# Nanobody design against a bacterial PilZ domain-containing protein

Target sequence: MFRRVPAELPVELEVGGATLQTTTANISCGGMFLQMDPAQLERQEKLDVLIHLPNRRVPVKLSAEILRNESQQRPGVALQFQGLYNDNILAIEKFVKGKLN

Starting nanobody, numbered sequentially along the chain: QVQLVESGGGLVQTGGSLRLSCAASGRTSSIYAVGWFRQAPGKEREFVSSIILKSNVTFYANSVKGRFTISRDNAKNTVYLQMNSLKAEDTAVYYCAAQRNKGLVAIEQSDYNYWGQGTQVTVSS

In silico complex, binder last:
Amino acid sequence: MFRRVPAELPVELEVGGATLQTTTANISCGGMFLQMDPAQLERQEKLDVLIHLPNRRVPVKLSAEILRNESQQRPGVALQFQGLYNDNILAIEKFVKGKLN
Amino acid sequence: QVQLVESGGGLVQTGGSLRLSCAASGRTSSIYAVGWFRQAPGKEREFVSSIILKSNVTFYANSVKGRFTISRDNAKNTVYLQMNSLKAEDTAVYYCAAQRNKGLVAIEQSDYNYWGQGTQVTVSS
């Protein structure tokens, strides 16, 4: 259902009272893959993320769940976006559609 | 066998800027992450910022986010802390620290193996 595109987008998330800053390797309307050591999120199940899209001044804020896949071959963290469709998901959809052209 | 030397501390007015440097020497290829911690008089040492060297993933205490930026110079084995919009509450001794092993928690003080001697930052009104 969700088409995934390669993109290196800045992402911020909260860990233990601090802000972590990283980038995506790819993104879809349903989730994204972060370029980071999974150990930094080992005690997290859900988190809020801020995603900086190039065509917007205000970052997209979404709740996400960490997906743990034992067969994953690349270092990083897969996240699944949570909740119903809203303006934030639509902003990601517009970005993804622009990349697929 | 890693040595860390901080520099760049000093006296600055509120609203001013300073850049701290952490120069690493010795077996620097074993360093996983570098962090900055600070200790104000009468307070416990607290986390400020850190960077995982291989991935350039960065961390910031909420009290410094948006004002401080951590960065590295790959060629010089040096990590920097750019401190902007300084406040009196930023007055402290700032310590550079390093973690030697993958899988350690970059915001956790007890996970840091090597420590510098510290550099004083004083912010006056």

All structures and binding effects here are predictions from computer-built interfaces, not measurements.

## CDR2 and CDR3

Round 1, V57F/V105M, is predicted to destabilize the complex severely. In the starting design, CDR2's V57 rests against target L20, T22 and M36, while CDR3's V105 only grazes target Q40. The variant has no reliable modelled placement. Phenylalanine may be too bulky for the valine's niche, but the two swaps cannot be separated.

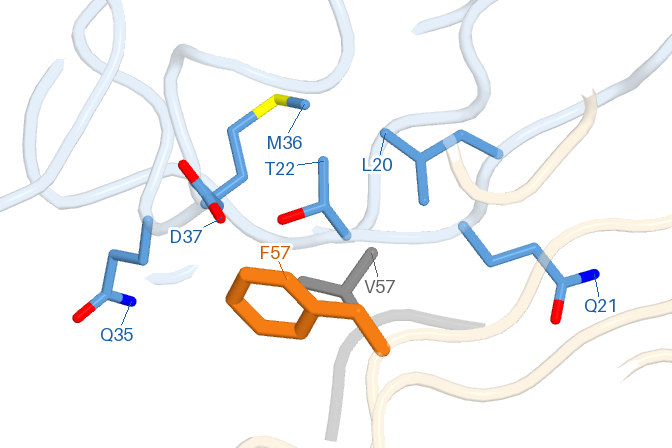
V57F near target L20, T22 and M36, with the old side chain gray, the new one orange and target residues blue. These views use one predicted model apiece and draw its polar contacts as dashes; the text counts only contacts that most of the models share.

In round 2, K54N/V105L is computed to be highly unfavorable. CDR2's K54 has no lasting target contact to lose, and V105 has only its light touch on target Q40, yet the binding mode becomes uncertain. The old contacts do not explain this.

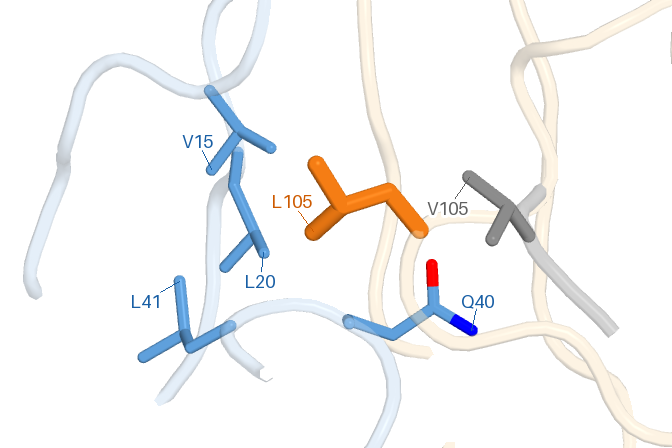
V105L laid onto the earlier pose, near target V15, L20, Q40 and L41.

Round 3 tries E108Y in CDR3, which is predicted to destabilize the complex greatly. The glutamate makes no consistent contact, and with tyrosine the nanobody cannot be placed with confidence, so no specific cause is visible. The starting design remains the incumbent.

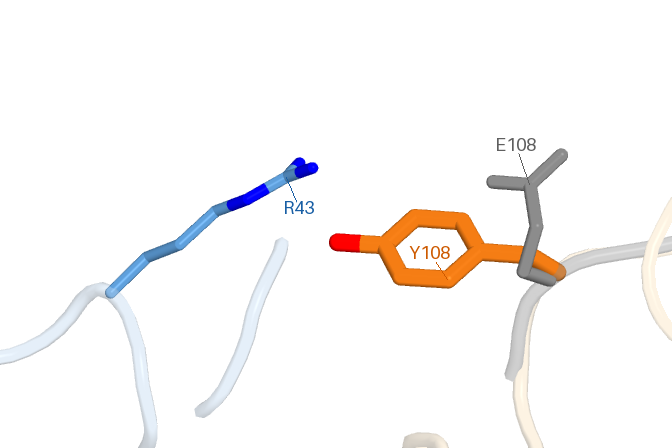
E108Y laid onto the earlier pose, near target R43.

## The CDR1 contact and the target's strand face

Y32W, in round 4, is computed to be strongly unfavorable. CDR1's Y32 hydrogen-bonds to target D37 and Q40, whereas tryptophan merely brushes D37. The larger ring lacks a hydroxyl and probably cannot reproduce that bonding geometry. A new hydrogen bond from framework N62 to target E14 does not compensate.

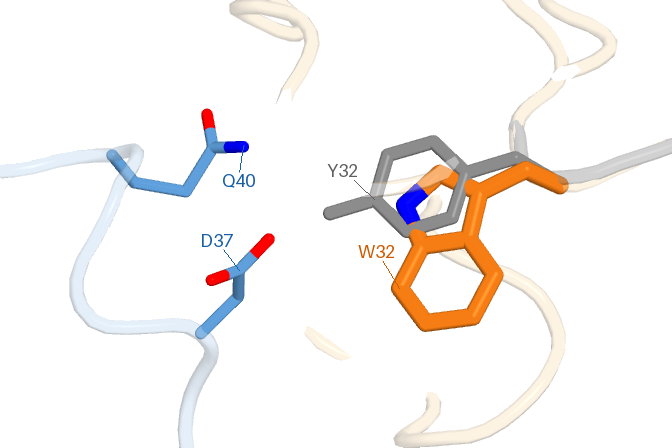
Y32W beside target D37 and Q40.

Round 5 brings V57I/D111N, which is predicted to stabilize the complex and becomes the incumbent. I57 keeps the contacts with target L20 and M36 but drops T22. Binder F59 gains target V15 as binder I107 loses it, and binder V105 now meets target E42.

Isoleucine keeps valine's branched shape and adds a carbon, which plausibly suits the nonpolar L20 and M36. D111N removes a negative charge from CDR3, though neither residue there holds a target contact. Either swap could supply the gain.

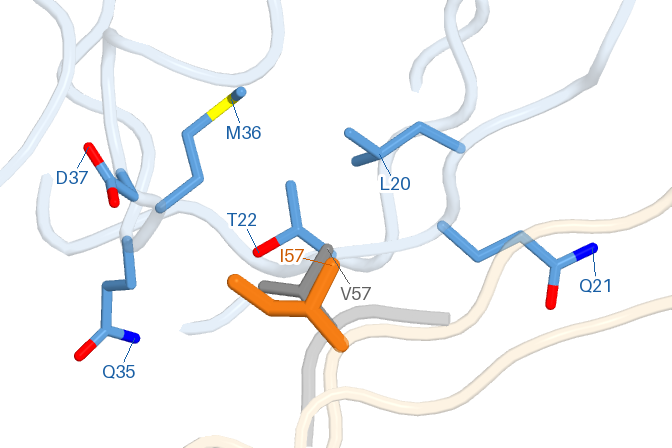
V57I near target L20, T22 and M36.

For round 6, F59Y/L104F is computed to be very unfavorable. CDR2's F59 lies against target V15, L20 and Q40, and tyrosine keeps those contacts while adding a hydrogen bond to Q40. In CDR3, F104 retains leucine's backbone hydrogen bond to the same glutamine. No lost contact accounts for the result.

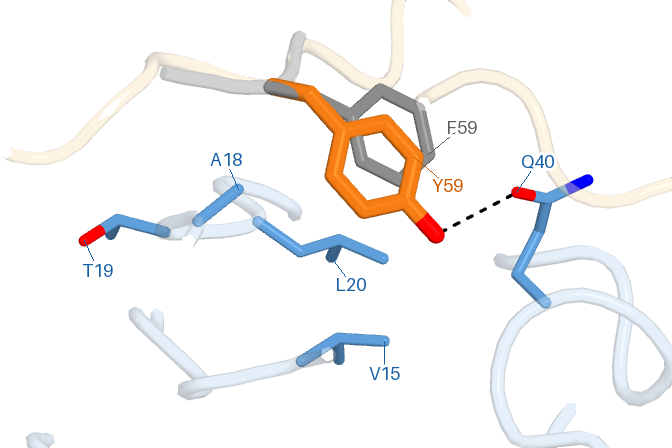
F59Y among target V15, L20 and Q40.

Round 7 combines F59Y/I107A and is predicted to destabilize the complex sharply. The incumbent's I107, in CDR3, sits against target G16 and A18, and the variant has no dependable pose. Alanine would cover less of that surface, but F59Y may be responsible too.

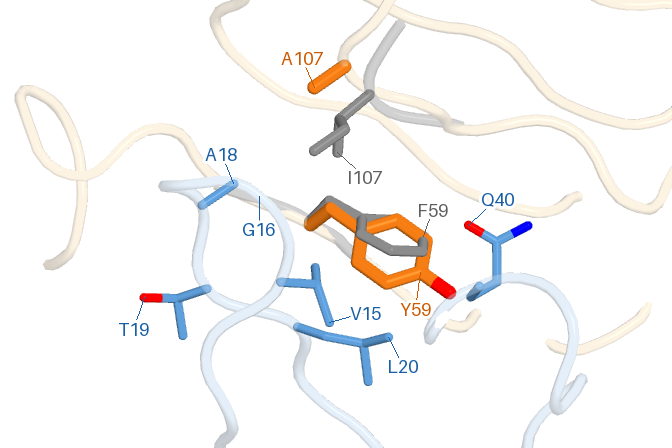
F59Y/I107A laid onto the earlier pose, near target V15, G16, A18, L20 and Q40.

With Y32F/I107M, round 8 is computed to be markedly unfavorable. F32 lacks the hydroxyl that bonds to target D37 and loses steady contact. M107 keeps target A18 but trades G16 for V15, which binder F59 no longer touches. Framework N62 gains a backbone pairing with target G17 and contact with A18, evidently too little to offset the other changes.

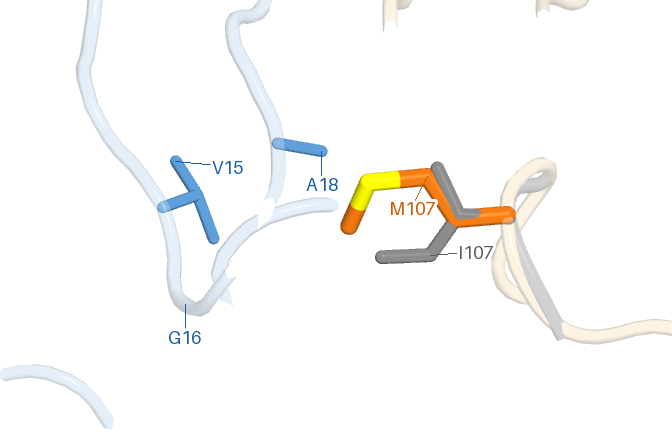
I107M near target V15, G16 and A18.

Y32Q/T58I, in round 9, is predicted to destabilize the complex heavily. Glutamine is polar but shorter than tyrosine, and it does not keep the bond to target D37. In CDR2, I58 preserves threonine's backbone pairing with target Q21, while binder F59 loses target V15. The missing D37 bond is a plausible cause, though it is not isolated.

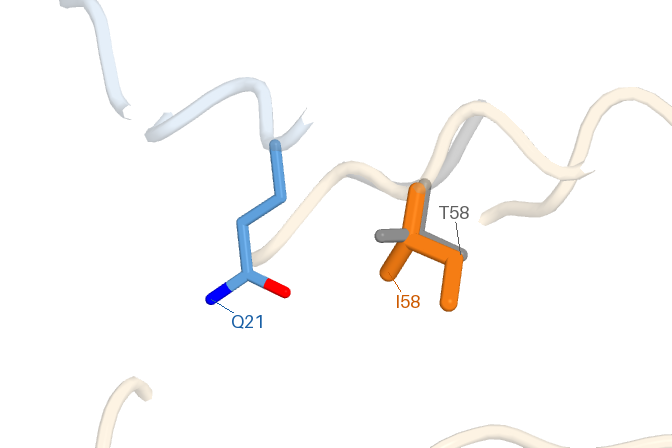
T58I beside target Q21.

Round 10 makes the single swap I107L, computed to be strongly unfavorable. Isoleucine's fit against target G16 and A18 gives way to an unresolved binding mode. Leucine has the same size but branches farther from the backbone, suggesting that shape matters here beyond hydrophobicity.

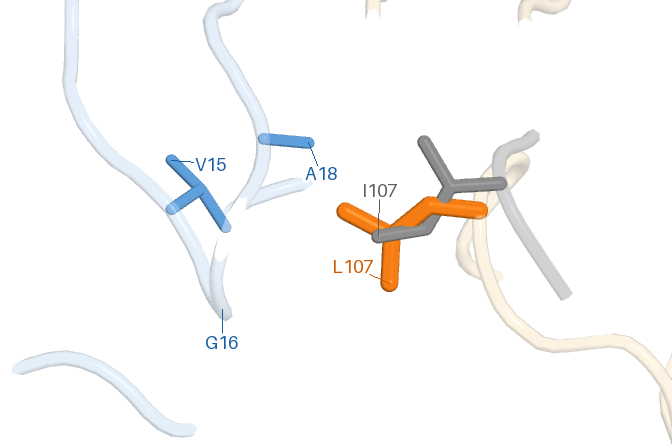
I107L laid near target V15, G16 and A18.

## Around target Q40 and Q21

I52T, in round 11, is computed to be about neutral and is not kept. CDR2's I52 leans on target Q40. The smaller, polar threonine loses that contact, while binder I57 regains target T22. The contact at position 52 thus appears dispensable, or easily compensated.

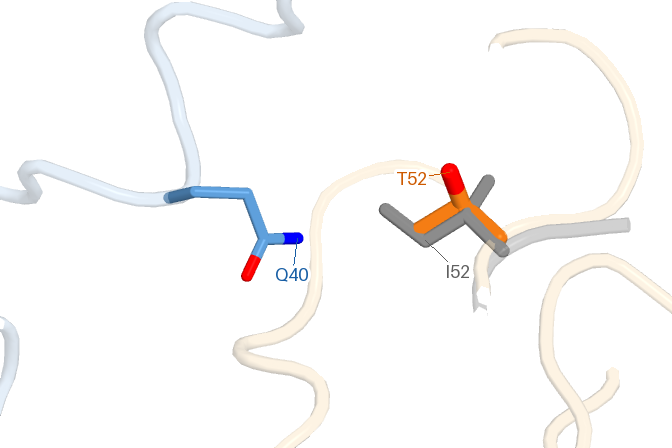
I52T near target Q40.

Round 12, G103L/L104Y in CDR3, is predicted to destabilize the complex. G103 skims target D37 and A39, leucine skims only A39, and Y104 keeps the backbone bond to target Q40. Elsewhere, binder Y32 and V105 gain contacts with Q40, and I57 with target T22. These gains do not explain the outcome, although replacing glycine could strain the loop.

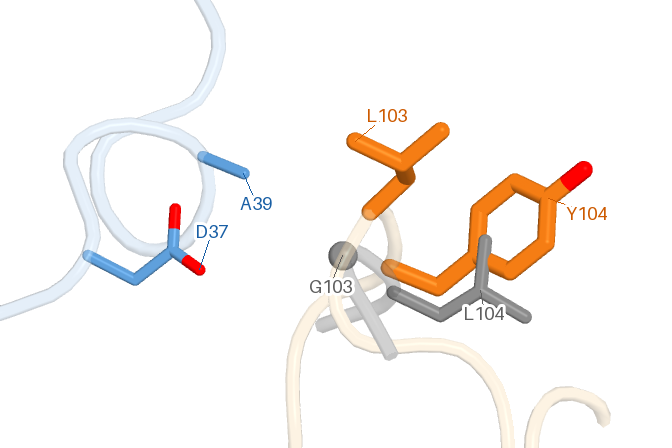
G103L/L104Y near target D37 and A39.

On its own in round 13, F59Y is computed to be highly unfavorable. The ring stays against target L20 and Q40 and adds a hydrogen bond to Q40, but loses V15. Since V15 contact survived in round 6, a more consistent inference is that burying a hydroxyl in this partly nonpolar site costs more than its hydrogen bond repays. F59Y could by itself account for rounds 6 and 7.

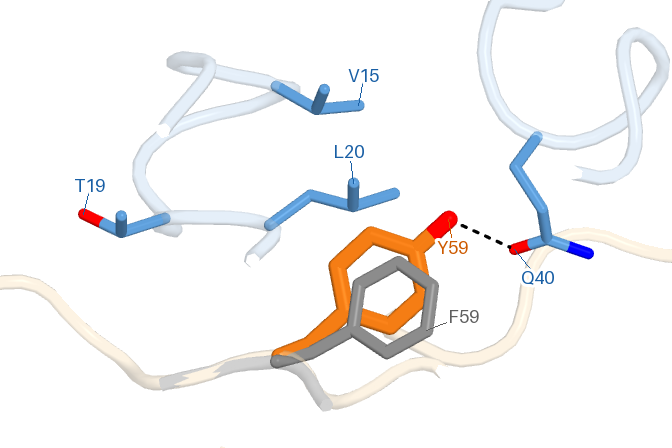
F59Y near target V15, T19, L20 and Q40.

Round 14's T58K is predicted to leave the stability of the complex essentially unchanged, and the incumbent stays. Lysine keeps the backbone pairing with target Q21. That interaction uses main-chain atoms, which probably explains why such a different side chain is tolerated.

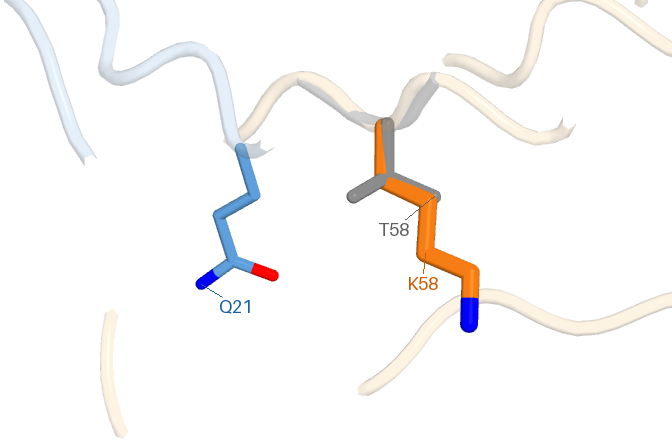
T58K beside target Q21.

## CDR3 and the edges of the site

In round 15, I107P is predicted to destabilize the complex severely. Where isoleucine rested on target G16 and A18, the proline variant yields no trustworthy arrangement. Proline has less reach and constrains the backbone, either of which could disturb the fit.

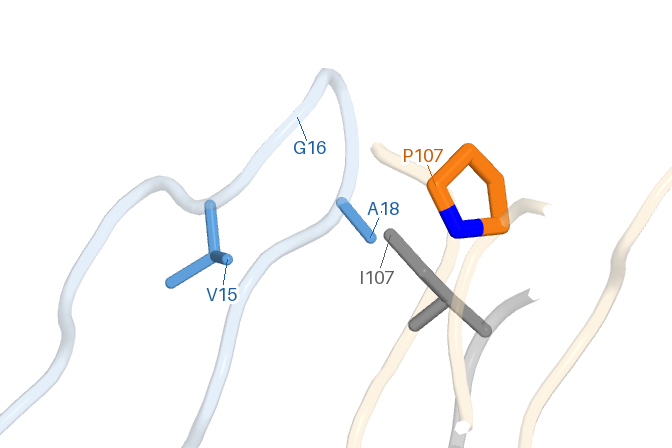
I107P near target V15, G16 and A18.

S55A/I107V, in round 16, is computed to be unfavorable. Position 55 in CDR2 has no stable contact with either residue. V107 loses target G16 and only just reaches A18. Valine's isoleucine-like branching may explain why the penalty is milder than with other swaps here, while its shorter length may explain the lost contact. S55A could also contribute.

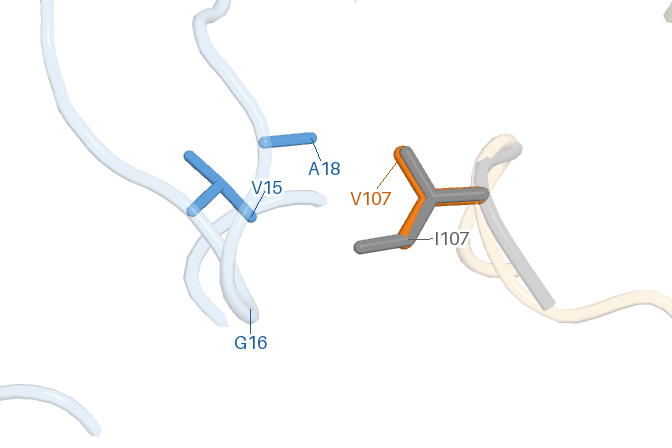
I107V near target V15, G16 and A18.

Round 17 pairs F59S/A106Y, and the combination is predicted to destabilize the complex greatly, leaving no well-defined pose. Serine removes the ring that covers target V15, L20 and Q40. Tyrosine adds bulk where CDR3's A106 brings its backbone close enough to bond to Q40. A cavity, crowding or both could be at work.

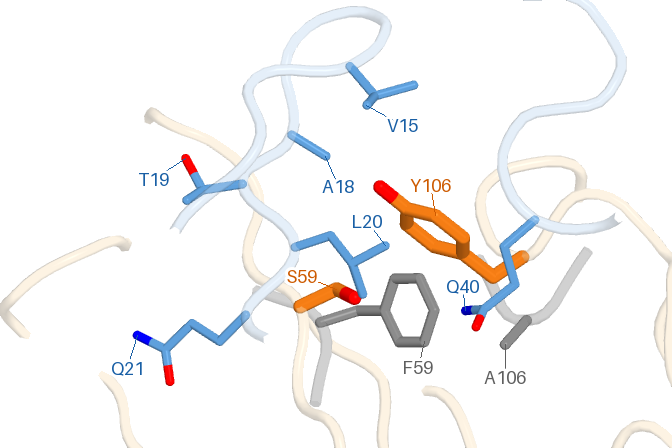
F59S/A106Y laid onto the earlier pose, near target V15, L20, Q21 and Q40.

E108Y returns in round 18, is computed to be favorable, and joins the incumbent. The glutamate had no steady partner, but tyrosine both lies against target E42 and hydrogen-bonds to it. Binder T58 also gains a further hydrogen bond to target Q21. A neutral hydrogen-bond donor should suit the acidic E42 better than another negative charge does.

The same swap had the opposite predicted effect in round 3, before V57I/D111N. Its benefit therefore seems to depend on that background, for reasons the contacts do not establish.

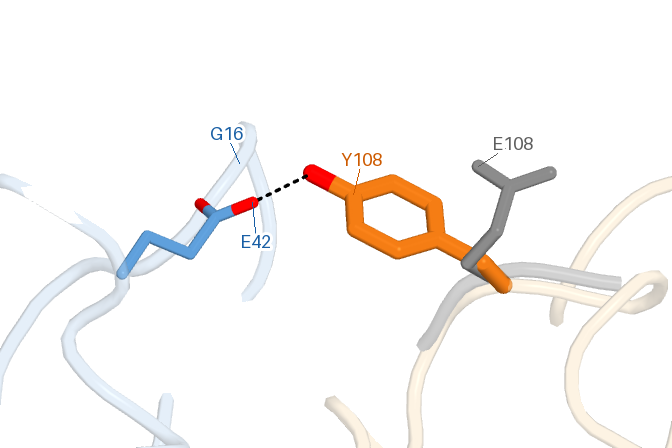
E108Y near target G16 and E42.

Round 19, Y32W/T58S, is predicted to destabilize the complex and is not kept. W32 loses the bond to target D37. S58 retains the backbone pairing with target Q21 but not threonine's additional hydrogen bond. Round 4 makes tryptophan the likelier cause, although both losses may count.

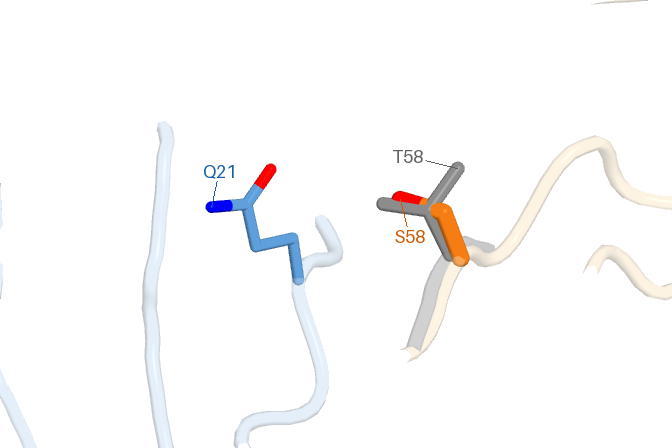
T58S beside target Q21.

## The resulting complex

The best design carries V57I/D111N/E108Y. It is computed to be far more favorable than the start, and its interface is modelled with confidence.

Final sequence: QVQLVESGGGLVQTGGSLRLSCAASGRTSSIYAVGWFRQAPGKEREFVSSIILKSNITFYANSVKGRFTISRDNAKNTVYLQMNSLKAEDTAVYYCAAQRNKGLVAIYQSNYNYWGQGTQVTVSS

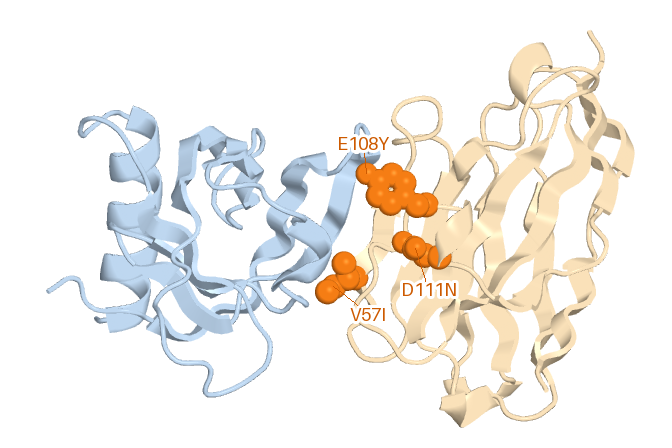
The final complex, with the target pale blue, the binder pale orange and side chains that differ from the start as orange spheres.

## What the target wants from a binder

The predictions favor a binder anchored along the target's strand, with the backbones of T58 and Y60 paired to target Q21 and T19. Framework residues support this: F47 meets target A18, N62 bonds to G17 and T19, and K65 forms a salt bridge with E12. These framework positions were not varied. The backbone of CDR3, at L104 and A106, holds target Q40.

The favored side chains are tyrosine at binder position 32 to bond to target D37, phenylalanine at 59 against L20 and Q40, and isoleucine at 107 against G16 and A18. Isoleucine at 57 fits target L20 and M36, though its benefit is only seen together with N111. On that background, tyrosine at 108 engages target E42. Binder positions 52 and 58 show some tolerance, accepting threonine and lysine respectively.

The predictions argue against removing the hydroxyl at 32, adding one at 59, or changing the shape at 107. Larger residues at 103 to 106 were also disfavored, but only in paired swaps. An added hydrogen bond does not guarantee a predicted gain, and a swap's effect can reverse when the rest of the binder changes.